The target was Cytochrome C Planctomycete-type domain-containing protein, from Bacteria.

Target sequence: MRAKAISAAIVLLLAGCEHGTVYRQPADIVFPDSNVSYSRHVEPFLRLTCTFNGCHSSQDPIPLDSYIALFQTPGLVIVGHPEQSRLNQVLDGRLAHPPVFQNRINDNHRRGMATWVREGARNN

Starting binder: SIEEEIEDLKTQEKTYKKSIKDIKKMIKALERDIRRNRRRGDNDNEGDEQTVEVHKVQLKKARRMLRMIQIKIRILED

Predicted complex (target, then binder):
């Protein structure tokens, strides 16, 4: 019945308004064990963790705000080798990095970012 | 010691050789996927095309680093 379709559309519109949220935080991002997606997992994680205060924007020496930007800084992402990628080293606490973001990320995030790099650092 | 330095460089050499091999395989697989999608009429390949571009640059960098490591090993062994 068309009345049920109209009700569904109204619910979708209300849900759409909620998606413009300021309340997303890094803990909302859960990385799968494999087939990690740049658009679904990596990009929102970096946005909520690394670039949300204007840090690492396109104007910074080390931008993180787009797929291509991740590969402009030498050694930041070494495809297939997260252990040698400075991005993963910072996330793992193996390189000094101010300001502190450690209380905003968890082991799922560290493993998920490593998995994305290991899988080829794809724009997927 | 010099011997420890050579051993570390040889470990790095092995790592970069593997990285080069892995990147080449990933490029070939992605290019094959892009060609298959185009034959099917699916032209939404922008993400994979950007990945290939990135991988080719990374491959050049890995080859350059490998050459530098090999030169250092030769110098220290002489």
């Amino acid at each position: 019945m068309r009345a049920k379709a109209i009700s569904a559309a109204i619910v979708l519109l209300l849900a759409g308004c909620e998606h413009g949220t300021v309340y997303r935080q890094p803990a909302d991002i859960v990385f799968p064990d494999s087939n990690v997606s740049y658009s679904r997992h990596v990009e929102p994680f970096l946005r909520l963790t690394c670039t949300f205060n204007g840090c690492h924007s396109s104007q910074d020496p080390i931008p993180l705000d787009s797929y291509i930007a991740l590969f402009q800084t030498p050694g930041l992402v070494i495809v297939g080798h997260p252990e040698q990628s400075r991005l993963n080293q910072v996330l793992d606490g193996r390189l000094a990095h101010p300001p502190v973001f450690q209380n905003r990320i968890n082991d799922n995030h560290r493993r998920g970012m490593a998995t994305w790099v290991r899988e080829g650092a794809r724009n997927n | 010691s010099i011997e420890e330095e050579i051993e570390d460089l040889k470990t790095q050499e092995k790592t970069y050789k593997k990285s080069i091999k892995d990147i080449k395989k990933m490029i070939k697989a992605l290019e094959r996927d892009i060609r298959r999608n185009r034959r099917r009429g699916d032209n939404d390949n922008e993400g994979d095309e950007q990945t290939v571009e990135v991988h080719k640059v990374q491959l050049k960098k890995a080859r350059r680093m490998l050459r530098m490591i090999q030169i250092k090993i030769r110098i220290l062994e002489d």

All structures and outcomes here were computed, and none was measured in an experiment.

H55L+Q58N ranked far lower than the starting design, which served as the parent. In that design, H55 on the binder's second helix lay against target V79 and hydrogen-bonded to the backbone of target G120, while binder Q58 only grazed target F71 and V77. The variant could not be placed reliably on the target. A leucine side chain cannot form histidine's hydrogen bond, which may have mattered, but the edits were not tested separately.

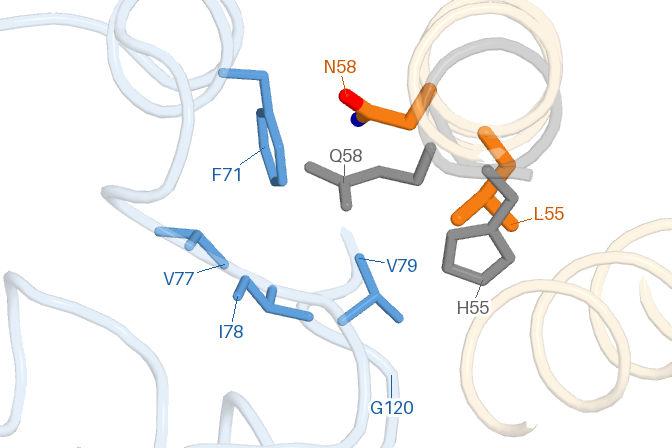
H55L+Q58N is shown near target F71, V77, V79 and G120, with old side chains in gray, new ones in orange and target residues in blue. Throughout, dashed lines are the polar contacts of just the one model drawn; a bond that most other predictions lack is treated as absent in the text.

T51I+H55S was predicted to be strongly deleterious. Binder T51 had rested against target R122 and hydrogen-bonded to the backbone of target N123. Isoleucine lacks threonine's hydroxyl, and serine has less reach than histidine, so either edit could have broken a link to the target's backbone. The variant's placement was too uncertain to tell.

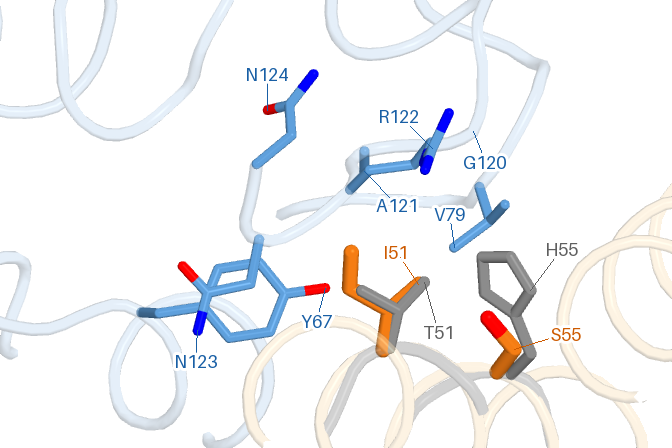
T51I+H55S is overlaid on the parent's pose, near target V79, G120, R122 and N123.

With Q58Y, the design was expected to be a much stronger binder, and it became the parent. Where glutamine had hardly reached the target, tyrosine lay against target I78 and V79 and hydrogen-bonded to the V79 backbone. Nearby, binder H55 gave up its contact with V79 and gained a hydrogen bond to the backbone of target A121. Tyrosine probably suited this site because its ring could cover nonpolar side chains while its hydroxyl reached a polar backbone group.

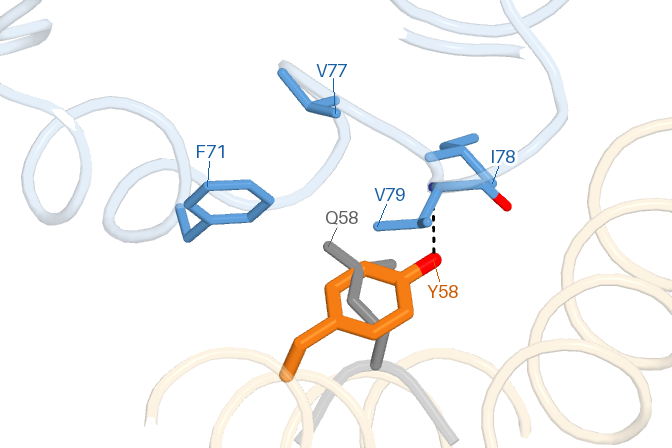
Q58Y is shown with target F71, V77, I78 and V79.

K61Y came out far behind in the prediction. The binder's lysine, further along the second helix, had only brushed target F71 and Q72, and the tyrosine found no consistent partner. These sparse contacts did not explain so large a loss.

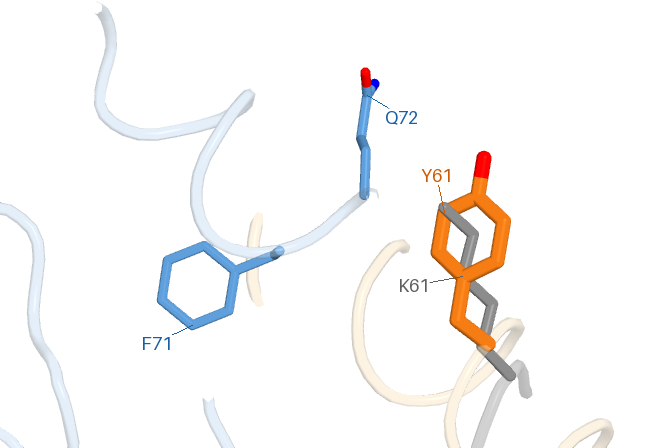
K61Y is shown beside target F71 and Q72.

T15A+M65W was computed to be unfavorable. On the binder's first helix, alanine kept threonine's contacts with target I78, H81 and Q84. On the second, tryptophan settled against target T73 and P74, where methionine had only skimmed P74. Binder K61 gained a hydrogen bond to target Q72, but binder Y58 lost its contact with target I78. The added contacts may have come at the cost of a more useful one, though neither edit could be blamed alone.

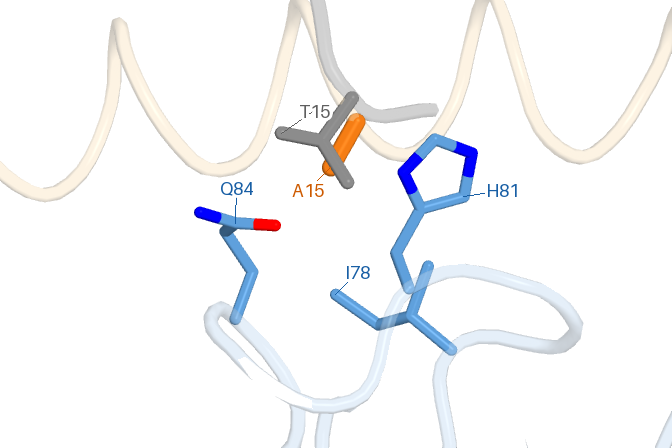
T15A is shown with target I78, H81 and Q84.

Q50M+Y58I ranked far lower than the parent. Binder Q50 had lain against target Y67 and I68 and hydrogen-bonded to target N123, whereas methionine held no lasting contact. Isoleucine at 58 touched target Y67 and F71 instead of I78 and V79, without the backbone bond. Although some contacts formed elsewhere, binder D48 lost its salt bridge to target R122, and binder T51 let go of target R122 and N123. The disruption thus extended beyond the edited positions.

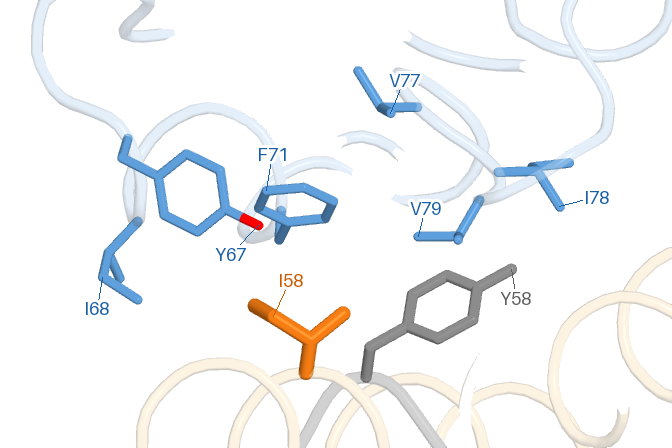
Y58I is shown among target Y67, F71, I78 and V79.

Y58E was expected to make a much weaker binder. Glutamate touched target F71 but kept none of tyrosine's interactions with target I78 and V79. Binder K61 gained a bond to the F71 backbone, while binder T15 lost target I78 and binder H55 lost its bond to target A121. A flexible, charged side chain was probably a poor match for the nonpolar surface that the ring had covered.

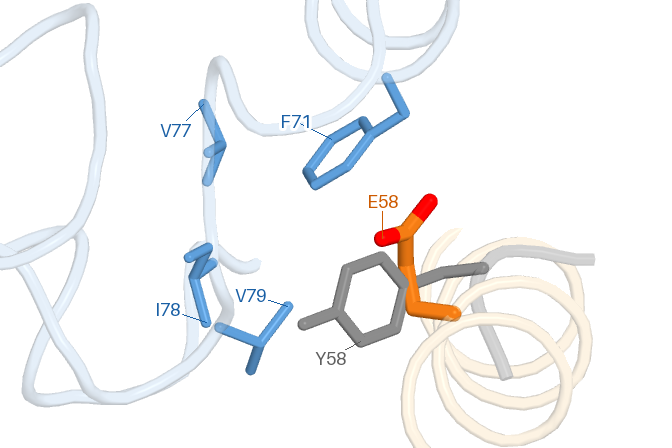
Y58E is shown near target F71, V77, I78 and V79.

T51D was computed to be highly unfavorable, and the model found no convincing arrangement for the complex. Threonine can both donate and accept a hydrogen bond and has a methyl group for packing, whereas charged aspartate can only accept. Those differences may have undone the contacts with target R122 and the N123 backbone, even with the arginine's positive charge close by.

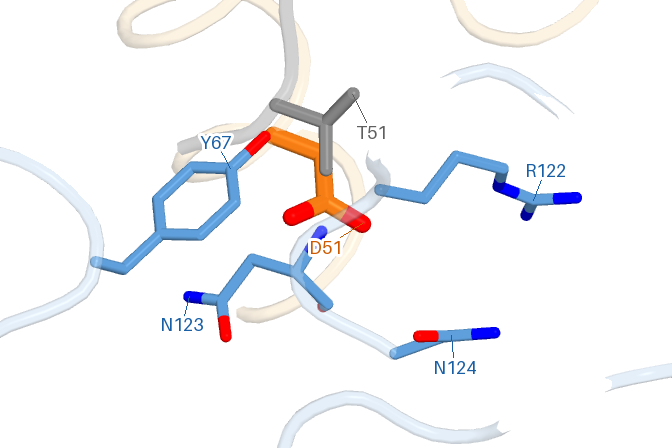
T51D is overlaid on the parent's pose, beside target Y67, R122, N123 and N124.

Y58F came out far behind the parent in the prediction. Phenylalanine still lay against target I78 and V79, and binder H55 regained its contact with V79, but the hydrogen bond to the V79 backbone was gone. Because this edit removed only a hydroxyl, it gave good reason to infer that much of tyrosine's value lay in that bond.

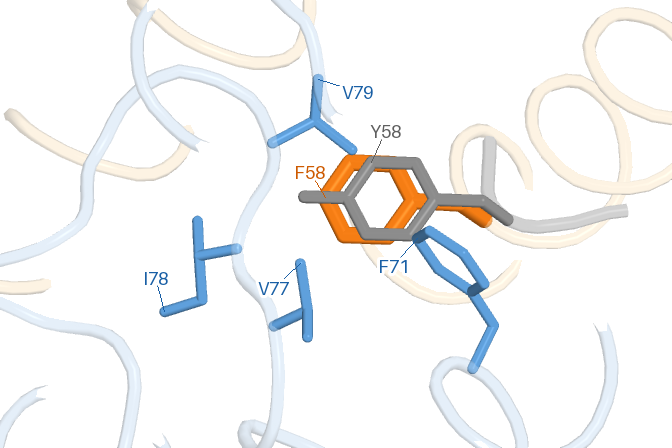
Y58F is shown against target F71, V77, I78 and V79.

D48E+Y58G was predicted to be severely deleterious. Glutamate kept the negative charge at binder position 48 but lost the salt bridge, only grazing target R122 and N123. Glycine, with no side chain, made no stable contact at 58. Losing tyrosine could have been enough to explain the result, so the cost of the longer acid remained unknown.

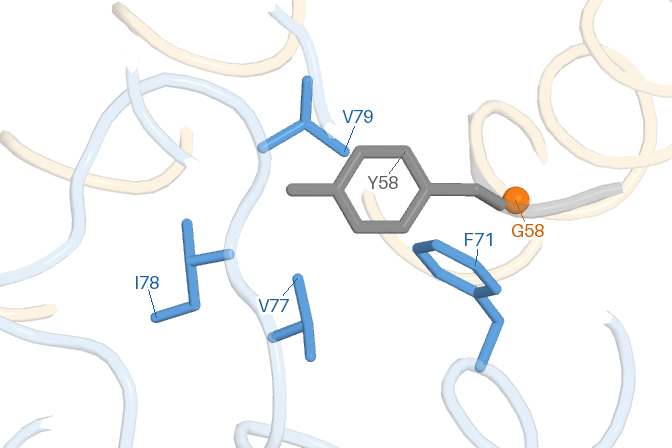
Y58G is shown with target F71, V77, I78 and V79.

V54L ranked far lower. The binder's valine had nestled against the rings of target Y67 and F71, and with leucine the binder could not be positioned with confidence. Both residues are hydrophobic, so shape was the likely problem: leucine is longer and branches further from the backbone, and it may have crowded a close fit.

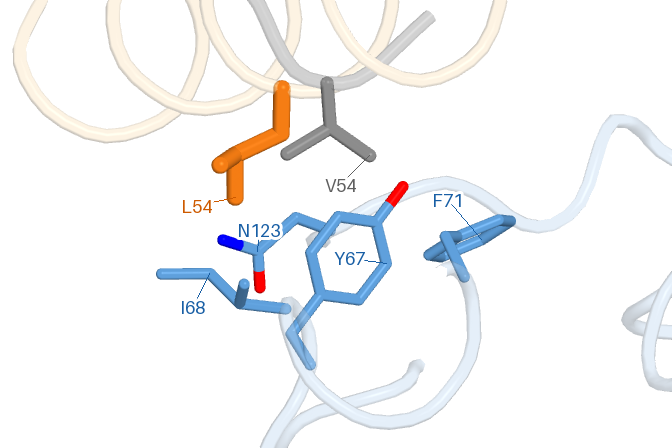
V54L is shown beside target Y67, I68, F71 and N123.

The S19L+H55N variant was expected to be a far weaker binder. In the parent, binder S19 had hydrogen-bonded to the backbone of target V79, and binder H55 to that of target G120 and A121. No dependable pose emerged for the variant. Leucine has no hydroxyl and asparagine is shorter than histidine, so either edit might have broken these links.

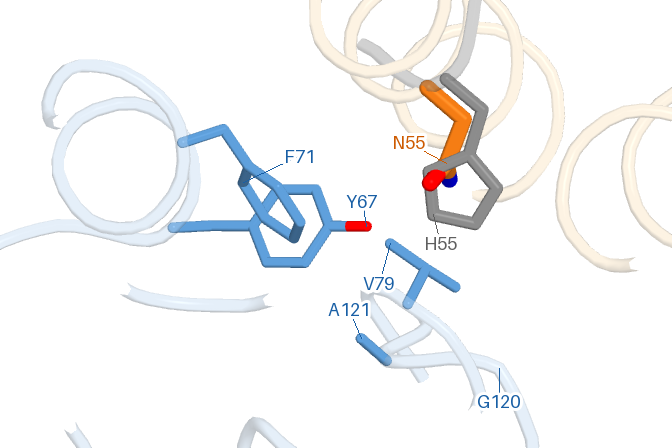
H55N is overlaid on the parent's pose, near target V79, G120 and A121.

D22L+I23T came out ahead in the prediction and became the parent, carrying Q58Y forward. On the binder's first helix, D22 had made only slight contact with target H81, whereas leucine sat against target V79. Position 23 largely withdrew from V79 as threonine. Binder H55 also gained contacts with target F71 and V79, and binder K61 bonded to the F71 backbone. Replacing a charge with a nonpolar group beside V79 plausibly helped, but neither edit was tested alone.

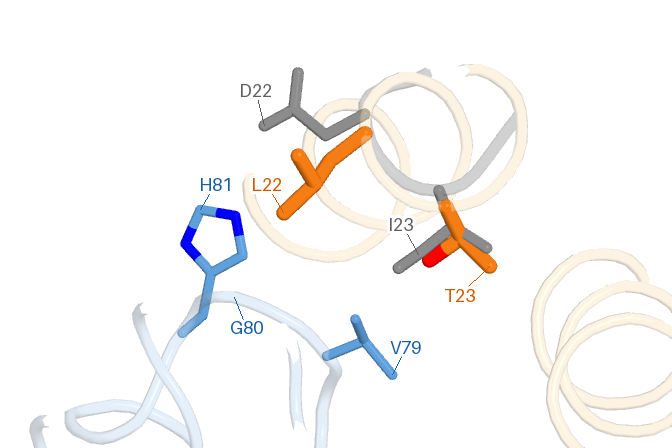
D22L+I23T is shown with target V79, G80 and H81.

Q50S was predicted to be neutral and was not kept. Serine lost glutamine's contacts with target Y67 and I68, but it touched target N123 and preserved a hydrogen bond to it. This suggested that a small polar residue could serve at binder position 50.

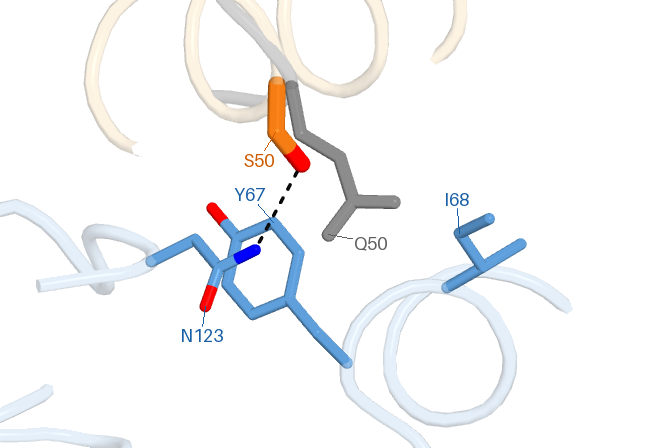
Q50S is shown near target Y67, I68 and N123.

G47S+Y58V was computed to be very unfavorable. Serine added a hydrogen bond to the backbone of target N123, which glycine had scarcely reached. Valine, however, touched target F71 in place of tyrosine's hold on I78 and V79. Binder Q50 also lost target Y67, and binder K61 its bond to F71. The new bond apparently could not offset these losses.

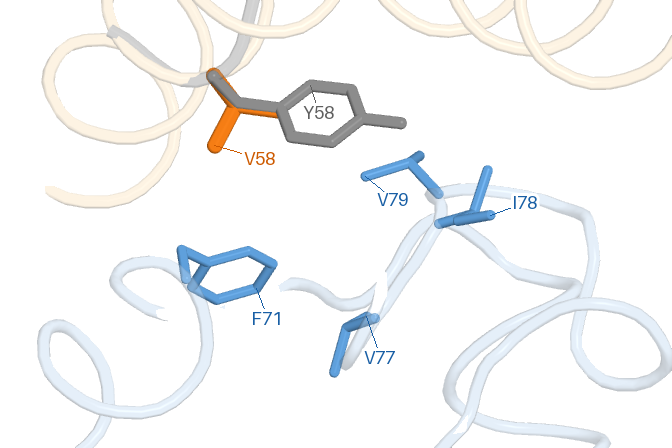
Y58V is shown beside target F71, V77, I78 and V79.

Q50I+T51V ranked far lower than the parent. Isoleucine only brushed target N123 and valine leaned against it, but neither hydrogen-bonded to it. Both positions lost their other partners, target Y67, I68 and R122, and binder H55 lost contact with target F71 and V79. Valine is nearly threonine's shape without the hydroxyl, so the missing polar bonds were a likely cause, though each edit's share was unresolved.

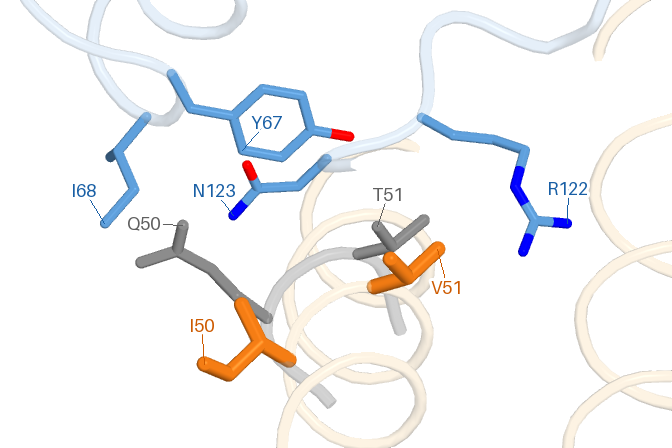
Q50I+T51V is shown with target Y67, I68, R122 and N123.

The best design overall carried D22L+I23T+Q58Y. It ranked far higher than the start, and its interface was predicted with confidence.

Final binder: SIEEEIEDLKTQEKTYKKSIKLTKKMIKALERDIRRNRRRGDNDNEGDEQTVEVHKVYLKKARRMLRMIQIKIRILED

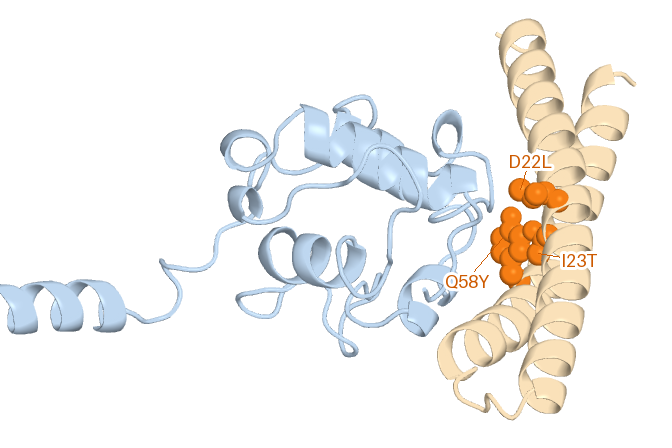
The whole final complex is shown with the target in pale blue, the binder in pale orange and the side chains that differ from the start as orange spheres.

Against this target, the predictions favored a binder that hydrogen-bonded to exposed backbone while fitting closely against the neighboring side chains. On the binder's second helix, that meant tyrosine at 58, with its ring on target I78 and V79 and its hydroxyl available to the V79 backbone. It also meant threonine at 51 for target R122 and N123, and a compact valine at 54 against target Y67 and F71. Histidine at 55 bonded to target Y67 and the backbone of G120 and A121, and aspartate at 48 paired with target R122, although these two were only edited in combination. Position 50 accepted polar glutamine or serine, and lysine was preferred to tyrosine at 61.

On the first helix, the favored design kept serine at 19 for the backbone of target V79 and combined a nonpolar leucine at 22 with threonine at 23. The predictions argued against replacing binder Y58, even with phenylalanine, against enlarging V54 to leucine or putting aspartate at 51, and against making positions 50 and 51 both nonpolar.